# Working a greasy groove ringed by positive charge: a minibinder against a DUF4268 domain-containing protein

Some protein surfaces ask for two kinds of chemistry at once. The site studied here, on a DUF4268 domain-containing protein from a Clostridiaceae bacterium, is one of them. Its helices present leucine, isoleucine, phenylalanine and tyrosine side chains, which favor greasy partners that escape water. Among them stand lysines and arginines, whose positive charges favor acidic or polar partners. A binder has to place each kind of side chain against the right patch, and a change that suits one patch may be wasted on the other.

The binder is a 79-residue minibinder built from short helices. Each trial below made one or more edits to the reference, meaning the best design so far, and an edit was kept only if the new design ranked above it. The structures are models, and every verdict on binding is likewise a computed one, drawn from how a structure prediction model scored the interface; nothing here was measured.

Target sequence: MAQARDIENYEKAYLDRKKDFALMRKNRRKVMSMYLGGILIECLLKTIIIKKNKIQKTVTVFEKSRRVAYWYNDENYKKLQSVKKPKKSDYKRLNNGFNPEHNLILALKQINEFYENITEEGIKRLEMLNRPINNQSFTSLRYTYDDEIPDEVYRQWEENFTYFINFFHKMRKNLIF

Starting binder sequence: MTKKEKAEVIDDVAGKIFNYQLDNGDANDKSIIKMLKSKGKDKALEKIGVDFEKTTKEVIKLLDSFDFKKLDEIADKIK

Predicted starting complex, target first:
Amino acid sequence: MAQARDIENYEKAYLDRKKDFALMRKNRRKVMSMYLGGILIECLLKTIIIKKNKIQKTVTVFEKSRRVAYWYNDENYKKLQSVKKPKKSDYKRLNNGFNPEHNLILALKQINEFYENITEEGIKRLEMLNRPINNQSFTSLRYTYDDEIPDEVYRQWEENFTYFINFFHKMRKNLIF
Amino acid sequence: MTKKEKAEVIDDVAGKIFNYQLDNGDANDKSIIKMLKSKGKDKALEKIGVDFEKTTKEVIKLLDSFDFKKLDEIADKIK
């Protein structure tokens, strides 16, 4: 029996990473602040996606409900589903797992209450958090250096981060779980 | 005060806690209560008829557990 991948605990990760983020911000560690800020937004959005879609930490082929939402696009899970002629709709759900990985825009788009209410300016600001340097994922910051981040770029990042956090707080009231 | 105005007070407090936690990784109930007092939020909460410290601790718990439905319901319970 193939086993689905374990889902990371993004809620707990968010709580722990807040401490690291605040420390990096206080010491003006630009690279780690921008990287951890992206991680915090990722954890916020992933937690909501998981809760809204009732995604279970582990999903097995013994689930009786055909409405089981999957986080990962797990090939082993697809193999088990295809032992007989599975429905196309079942394959589409499995192939398009809910996990946005490190794409903050894709994550936002999966939360209707956020995507329907975000402005064009809000999308642009989130994209600057998503791909802050040289149009590369914020996760690429792990391999960069503080002296390569101009102070003006960091200041703009701080404004965009504050903007998104305020948007999140304002829009969370519209969430339906 | 209207029900909407009471909800706005709760929401303002929640937002300030949320932002404070992002700026202060060691935030706890005591430091959050002190921060809110410095911003006059103890008086704002008492004006709408809720206990300042009890309500603050409840908001912290609900923010930390992502229980936004219960957070929004706090204002519904105020007479």
């Amino acid at each position: 029996m193939a086993q689905a991948r374990d889902i990371e605990n993004y809620e707990k990760a968010y709580l722990d990473r807040k401490k690291d983020f605040a420390l990096m911000r206080k010491n003006r560690r630009k690279v780690m602040s921008m990287y951890l800020g992206g991680i915090l937004i990722e954890c916020l959005l992933k937690t909501i996606i998981i809760k809204k879609n009732k995604i279970q930490k582990t999903v097995t082929v013994f689930e009786k409900s055909r409405r089981v939402a999957y986080w990962y696009n797990d090939e082993n899970y697809k193999k088990l589903q295809s032992v007989k002629k599975p429905k196309k709709s079942d394959y589409k759900r499995l192939n398009n797992g809910f996990n946005p990985e490190h794409n903050l825009i894709l994550a936002l788009k999966q939360i209707n209450e956020f995507y329907e209410n975000i402005t064009e300016e809000g999308i642009k600001r989130l994209e600057m958090l998503n791909r802050p340097i040289n149009n590369q994922s914020f996760t690429s910051l792990r391999y960069t250096y503080d002296d390569e981040i101009p102070d003006e770029v960091y200041r703009q990042w701080e404004e965009n981060f504050t903007y998104f956090i305020n948007f999140f707080h304002k829009m969370r009231k519209n969430l339906i779980f | 005060m209207t029900k909407k105005e009471k909800a706005e007070v709760i929401d303002d407090v929640a937002g300030k806690i949320f932002n404070y936690q992002l700026d202060n990784g060691d935030a706890n109930d005591k430091s959050i209560i002190k921060m809110l007092k410095s911003k006059g939020k103890d008086k704002a909460l008492e004006k709408i008829g809720v206990d300042f410290e009890k309500t603050t601790k409840e908001v912290i718990k609900l923010l930390d557990s992502f229980d936004f439905k219960k957070l929004d319901e706090i204002a519904d319970k105020i007479k």

In the starting model, helix 1 of the binder supplied much of the contact. Its Asp11 formed salt bridges with target Arg172 and Lys173, while its Phe18 and Leu22 packed against target residues that included Ile165. Near the other end of the chain, binder Phe66 and Phe68 covered more of the greasy surface, and binder Asp64 paired with target Lys18.

## Trial 1: Q21E

This edit replaced a neutral side chain on helix 1 with an acidic one of similar size. The predicted effect was positive, and E21 was carried forward.

In the starting design, binder Gln21 packed against target Lys18 and hydrogen-bonded to it. Glu21 kept the packing and exchanged the hydrogen bond for a salt bridge. A likely reason for the gain is charge: an acid complements a lysine better than a neutral amide does. Some packing by binder Phe68, Leu71 and Asp72 was lost elsewhere, but the design still came out ahead.

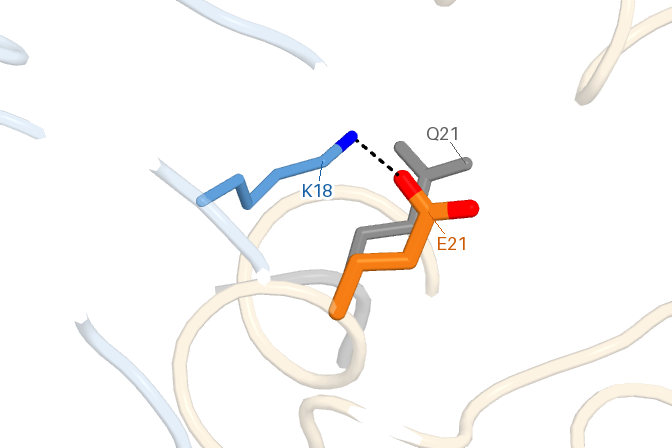
Close-up of Q21E, with the old side chain in gray, the new one in orange and the target's Lys18 in blue. Throughout, dashed lines are the polar contacts of just the one model drawn; the description keeps to bonds found in a majority of the models.

## Trial 2: F18V, L22M and D23I

Three neighboring positions on helix 1 changed together. The variant was predicted to bind far more weakly, so the reference stayed as it was.

Binder Phe18 had packed on target Leu44, Ile165, Phe168 and His169; Val18 kept only a slight touch on Ile165. Met22 did find partners, including target Leu40 and Phe161. Ile23 gave up the salt bridge that binder Asp23 had made with target Arg25, though its backbone hydrogen-bonded to that arginine. The smaller side chain at 18 and the lost charge at 23 may both have hurt, but the trial cannot divide the blame.

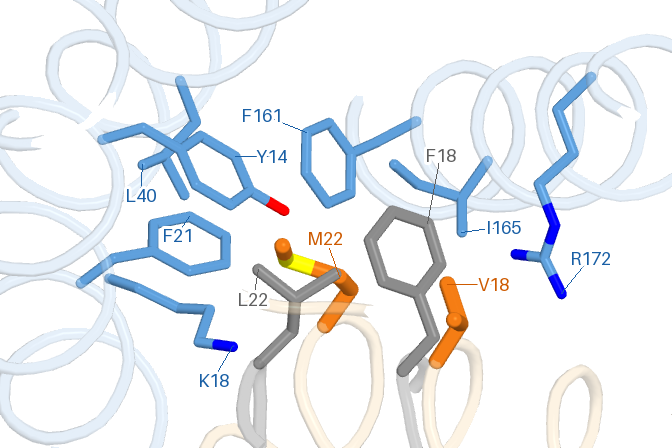
Close-up of F18V and L22M, shown with target residues Tyr14, Lys18, Phe21, Leu40, Phe161, Ile165 and Arg172.

## Trial 3: S65Y and L71V

One edit fell on helix 4 and the other on helix 5, both at the edge of the interface. The predicted effect was strongly negative, and neither was kept.

In the reference, binder Ser65 made only slight contact with target Glu11 and Lys51, and binder Leu71 only grazed target Arg172. With both edits in place, the model gave no placement that could be trusted, so there are no new contacts to interpret. The result counts against the pair, without showing which edit did the harm.

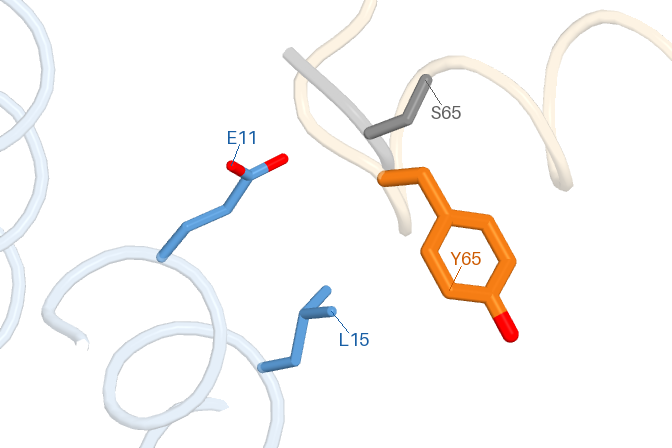
Close-up of S65Y, shown with target residues Glu11 and Leu15.

## Trial 4: D11S

A single edit on helix 1 swapped an acid for a small, neutral, polar side chain. The variant was predicted to bind far more weakly, and Asp11 stayed.

Binder Asp11 had held a salt bridge with target Arg172 and hydrogen bonds to target His169, one of them from its backbone. Ser11 was left with a hydrogen bond to target Lys173. The probable cause is the missing negative charge, since serine cannot form a salt bridge with the basic residues here. Binder Gly15 and Asn19, farther along the helix, also lost hydrogen bonds to the target.

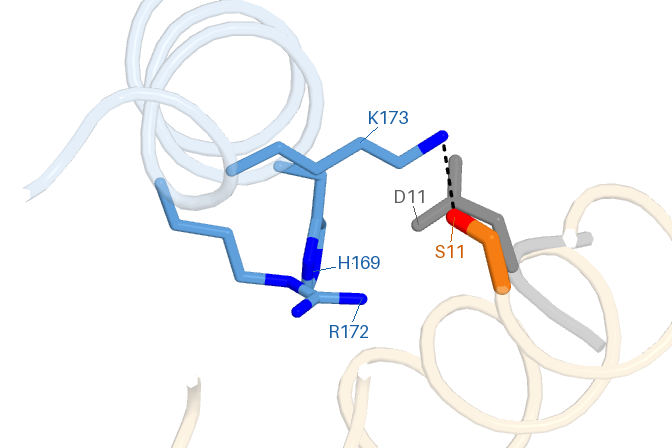
Close-up of D11S, shown with target residues His169, Arg172 and Lys173.

## Trial 5: F18T and D64N

This trial paired an edit on helix 1 with one on helix 4. The predicted effect was negative, though not among the most severe, and the reference was unchanged.

Thr18 still packed on target Ile165 and His169 and gained a hydrogen bond to the histidine, but it lost the contacts of binder Phe18 with Leu44 and Phe168. Asn64 only grazed target Leu15 and Lys18, where binder Asp64 had packed on the first and formed a salt bridge with the second. Threonine's smaller greasy surface is a plausible weakness, but this trial alone could not separate it from the change at 64.

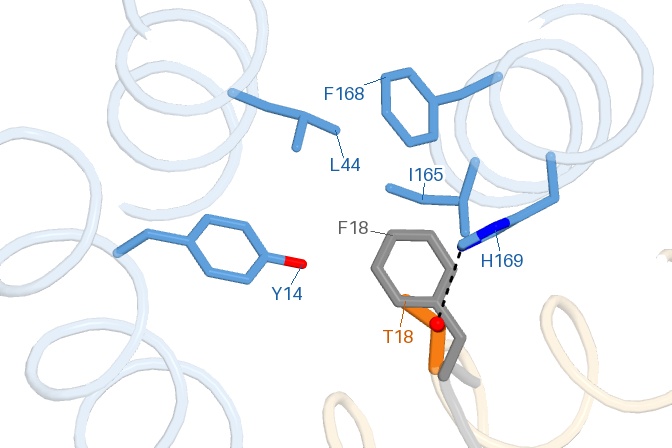
Close-up of F18T, shown with target residues Tyr14, Leu44, Ile165, Phe168 and His169.

## Trial 6: G15Q and S65E

Here a glycine on helix 1 gained a long polar side chain, and a serine on helix 4 became acidic. Together they were predicted to bind more tightly, and both Q15 and E65 joined the reference.

Binder Gly15 had offered target His169 only a backbone hydrogen bond; Gln15 packed against that histidine instead. Glu65 touched target Glu11 and Lys51 as lightly as the serine had. The extra side-chain surface at 15 may have helped, but the edits were never tested apart, so the credit belongs to the pair.

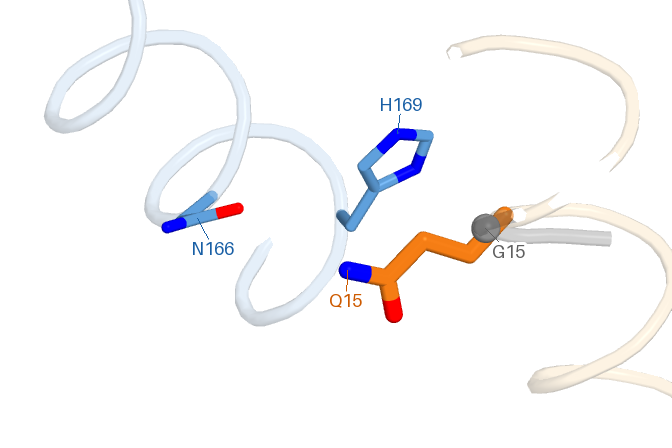
Close-up of G15Q, shown with target residues Asn166 and His169.

## Trial 7: D11E

The edit kept the negative charge on helix 1 but made the side chain longer. The variant was predicted to bind far more weakly, and Asp11 remained in the reference.

Binder Asp11 had formed salt bridges with target Arg172 and Lys173 and packed on the lysine. With Glu11 the model reached no reliable placement, so its contacts cannot be read. Set beside D11S, the result suggests that charge alone is not enough at this position and that the shorter acid fits better.

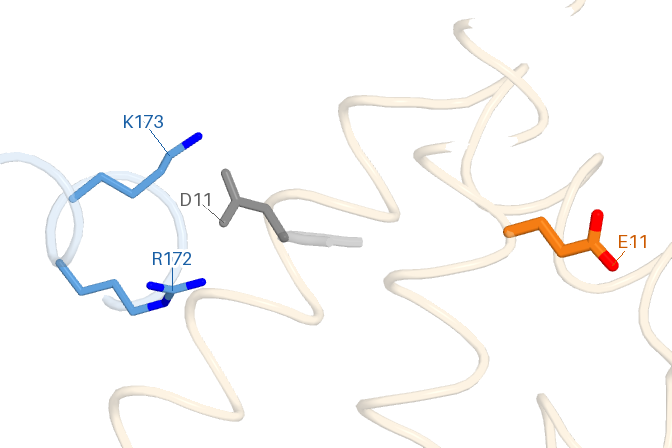
Close-up of D11E, with the variant laid onto the reference's pose, shown with target residues Arg172 and Lys173.

## Trial 8: L22I

On helix 1, one greasy side chain replaced another of the same size but a different shape. The predicted effect was negative, and Leu22 was retained.

The contacts do not readily explain this. Binder Leu22 had packed on target Phe21 and Ile165; Ile22 kept both and added Phe161. Elsewhere, however, binder Asn19 lost its hydrogen bond to target His169, and binder Asp23 lost its salt bridge with target Arg25. Those losses may matter, but the model does not show why the new shape would cause them.

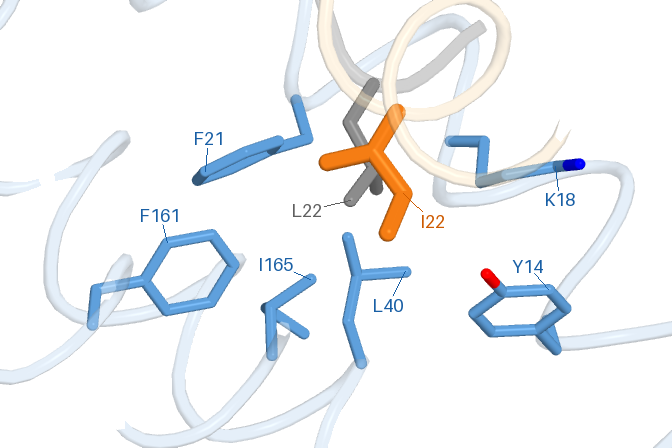
Close-up of L22I, shown with target residues Tyr14, Lys18, Phe21, Leu40, Phe161 and Ile165.

## Trial 9: D64N

This edit, seen earlier beside F18T, was now made alone on helix 4. The variant was predicted to bind more tightly, and N64 was carried forward.

Asn64 kept the packing of binder Asp64 on target Leu15 but gave up the salt bridge with target Lys18. Losing a charge pair would normally look like a cost, and the listed contacts do not account for the gain. Binder Glu21 still paired with that lysine, so the site had not lost its acidic partner. The result also makes F18T the likelier culprit in the earlier pair, although the reference had changed in between.

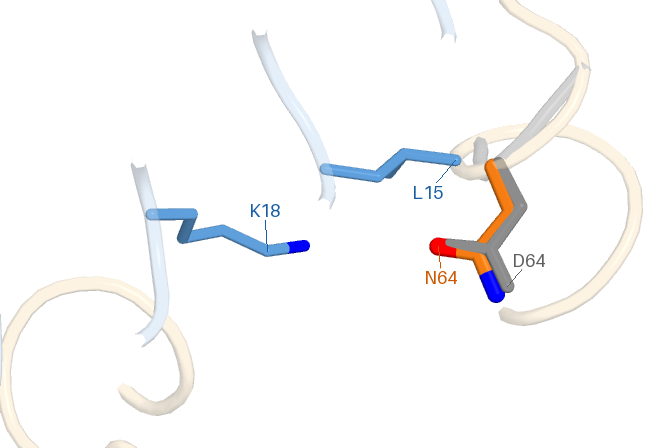
Close-up of D64N, shown with target residues Leu15 and Lys18.

## Trial 10: F66I and F68Y

Two aromatic positions changed together, one in the loop before helix 5 and one on that helix. The predicted effect was strongly negative, and both phenylalanines stayed.

Binder Phe66 had packed on target Glu11, Tyr14, Leu15, Leu44 and Thr47; Ile66 kept only Thr47. Tyr68 held on to target Phe168 and Arg172 but lost Ile48 and Phe177. The binder's modelled pose also shifted. Less greasy surface at 66 and an added polar group at 68 are both reasonable suspects, and the trial does not choose between them.

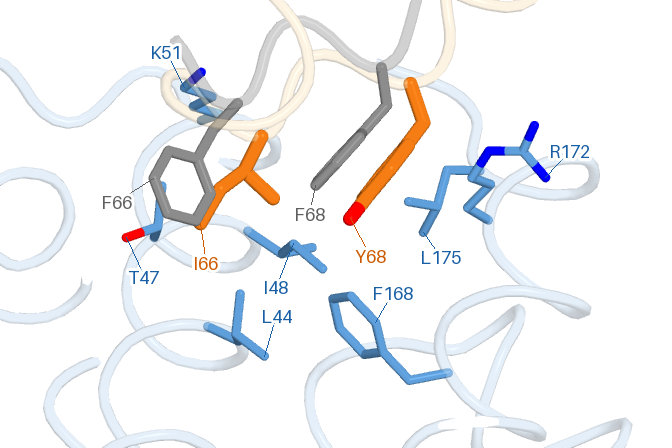
Close-up of F66I and F68Y, shown with target residues Leu44, Thr47, Ile48, Lys51, Phe168, Arg172 and Leu175.

## Trial 11: F18M and N24I

The first edit lay on helix 1 and the second in the loop that follows it. The variant was predicted to bind far more weakly, and neither edit was kept.

Met18 still packed on target Ile165 and Phe168 and picked up Leu44, but it lost the contacts of binder Phe18 with Tyr14 and His169. Position 24 only brushed target Ala22 before and after. The flexible methionine may be a poorer partner than an aromatic ring for the tyrosine and histidine, though N24I could have contributed.

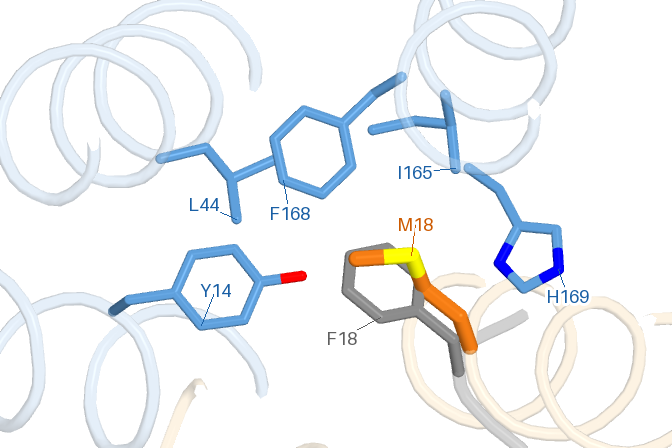
Close-up of F18M, shown with target residues Tyr14, Leu44, Ile165, Phe168 and His169.

## Trial 12: G25A

A single methyl group was added in the loop after helix 1. The predicted effect was strongly negative, and Gly25 stayed in the reference.

Binder Gly25 had made only slight contact with target Lys19 and Ala22. With Ala25 the model did not settle on a dependable placement, so the contacts offer no explanation for so large a drop.

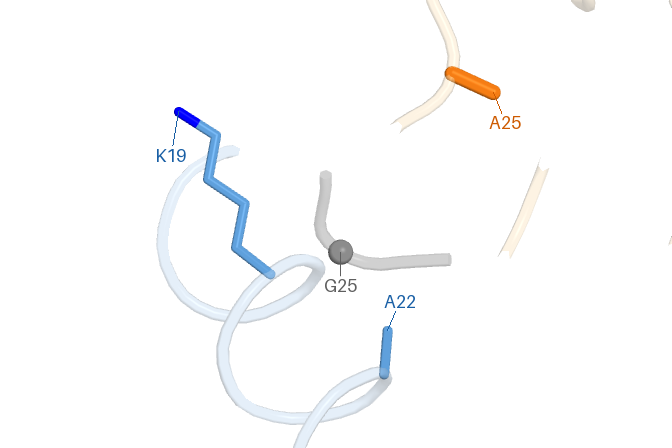
Close-up of G25A, with the variant laid onto the reference's pose, shown with target residues Lys19 and Ala22.

## Trial 13: D23L

Near the end of helix 1, an acid gave way to a greasy side chain. The variant was predicted to bind far more weakly, and Asp23 was kept.

Binder Asp23 had formed a salt bridge with target Arg25, whereas Leu23 merely grazed it. The likely reason is the lost charge, because leucine has nothing to pair with an arginine. Contacts made by binder Phe18 and Phe68 also thinned.

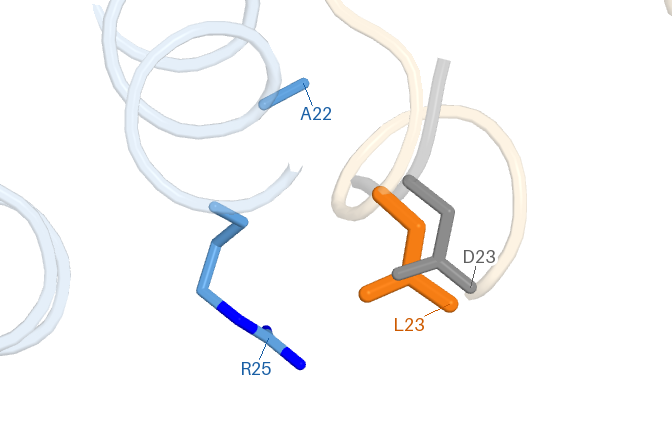
Close-up of D23L, shown with target residues Ala22 and Arg25.

## Trial 14: F18K

This edit put a positive charge where helix 1 had carried an aromatic ring. The predicted effect was strongly negative, and Phe18 stayed.

Binder Phe18 had packed on target Tyr14, Ile165, Phe168 and His169. Lys18 of the binder kept little more than a light touch on Tyr14 and Leu44. A charged side chain is poorly suited to a greasy patch, which probably explains the result. With no second edit involved, this is the clearest test of the position so far.

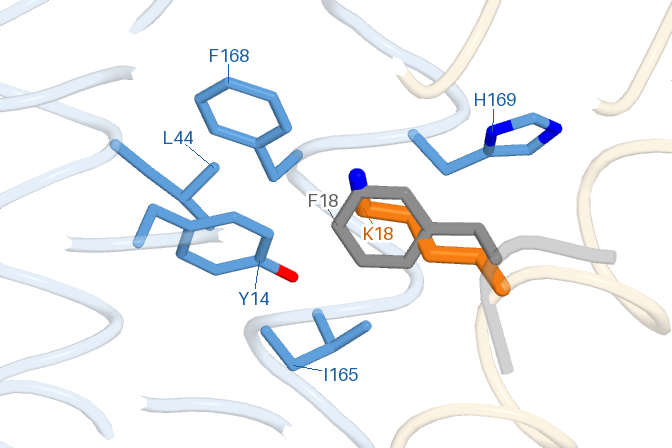
Close-up of F18K, shown with target residues Tyr14, Leu44, Ile165, Phe168 and His169.

## Trial 15: E21I and D23E

Two acidic positions on helix 1 changed together: one lost its charge, and the other kept it on a longer side chain. The variant was predicted to bind far more weakly, and the reference stood.

Binder Glu21 had paired with target Lys18, and binder Asp23 with target Arg25. The model found no convincing placement for the double variant, so neither new side chain can be judged by its contacts. Removing the charge at 21 is a plausible cause, but the longer acid at 23 cannot be cleared.

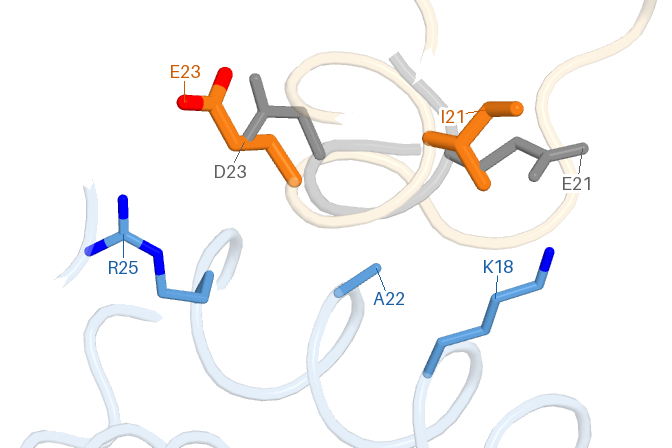
Close-up of E21I and D23E, shown with target residues Lys18, Ala22 and Arg25.

## Trial 16: G25A, K30E and D72A

The loop edit G25A returned, now joined by K30E on helix 2 and D72A on helix 5. The trio was predicted to bind more tightly, and all three edits entered the reference.

Ala25 packed on target Lys19 and Leu23. Position 30 had no steady contact with the target before or after. Ala72 gave up the salt bridge of binder Asp72 with target Arg172, a residue that binder Asp11 still engaged. Since G25A alone had fared badly, its success here appears to depend on its companions, but the contacts do not show how.

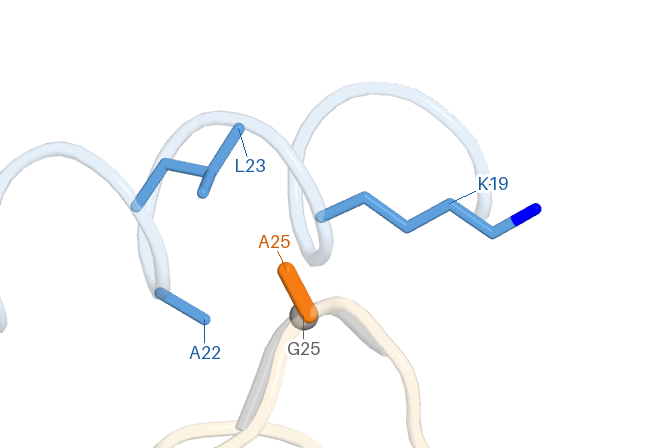
Close-up of G25A, shown with target residues Lys19, Ala22 and Leu23.

## Trial 17: F18W, N24L and F66V

These edits touched helix 1, the loop after it and the loop before helix 5. The predicted effect was strongly negative, and none was kept.

Trp18 packed on target Leu44, Ile165, Phe168 and His169 and hydrogen-bonded to Tyr14, so contact at that position was not lacking. Val66, by contrast, kept target Glu11 and Tyr14 but lost Leu15, Leu44 and Thr47. The smaller side chain at 66 is a reasonable suspect, though the bulkier ring at 18 may also have disturbed the fit.

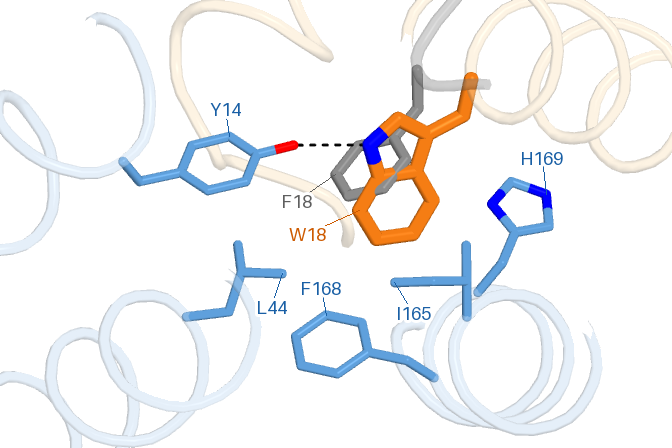
Close-up of F18W, shown with target residues Tyr14, Leu44, Ile165, Phe168 and His169.

## Trial 18: F66N

A lone edit replaced the loop phenylalanine with a polar side chain. The variant was predicted to bind far more weakly, and Phe66 remained.

Asn66 packed only on target Glu11, and its backbone hydrogen-bonded to target Lys51. The contacts of binder Phe66 with Tyr14, Leu15, Leu44 and Thr47 were gone. Polarity is the probable problem, as asparagine offers little to a greasy surface.

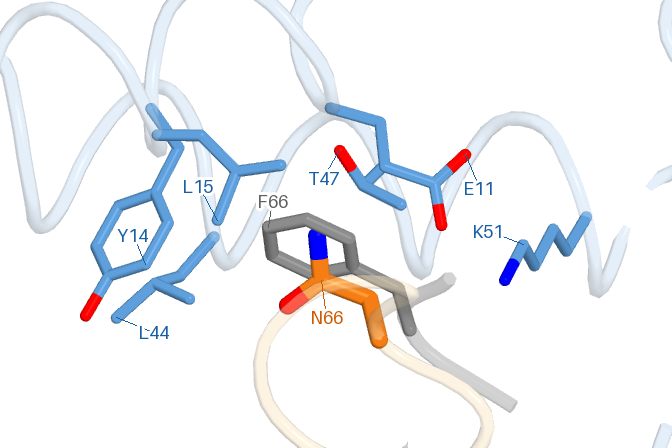
Close-up of F66N, shown with target residues Glu11, Tyr14, Leu15, Leu44, Thr47 and Lys51.

## The final design

The best design overall was the one reached in trial 16. It carried G15Q, Q21E, G25A, K30E, D64N, S65E and D72A, and was predicted to bind far more tightly than the starting design.

Final binder sequence: MTKKEKAEVIDDVAQKIFNYELDNADANDESIIKMLKSKGKDKALEKIGVDFEKTTKEVIKLLNEFDFKKLAEIADKIK

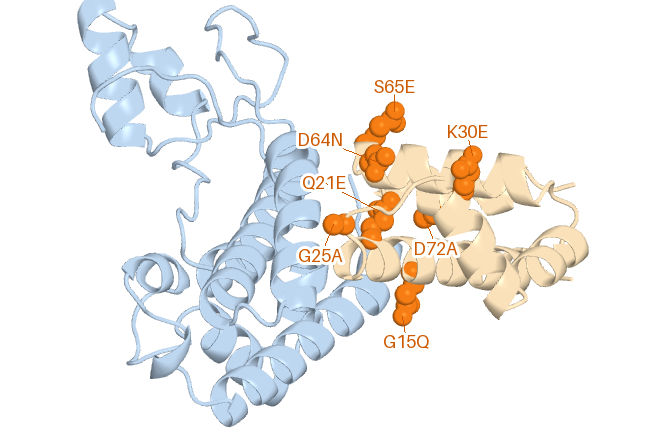
The whole final complex, with the target in pale blue, the binder in pale orange and the side chains that differ from the start as orange spheres.

## What this target wants from a binder

The predictions favor aromatic, greasy side chains at binder positions 18 and 66. Phe18 faced target Tyr14, Ile165, Phe168 and His169, and all six replacements tried there ranked lower, though only lysine was tested alone. Phe66 covered target Tyr14, Leu15, Leu44 and Thr47, and asparagine, tested alone, was a clear loss. Phe68 looks similar, but its only test was shared. At position 22, leucine was preferred to isoleucine for reasons the contacts leave open.

Around that greasy core, the predictions favor well-placed acids. Asp11 served target Arg172 and Lys173, and neither a neutral serine nor a longer glutamate replaced it. Glu21 suited target Lys18, and Asp23 suited target Arg25. More acid was not always better: D64N ranked higher even though it gave up a salt bridge, and D72A did so as part of a trio.

The things to avoid are charged or polar side chains in place of Phe18 or Phe66, and the loss of the acids at 11 and 23. Gln15 and Glu65 are best treated as a pair. Ala25 calls for the most caution, since it ranked far lower alone and higher only alongside K30E and D72A.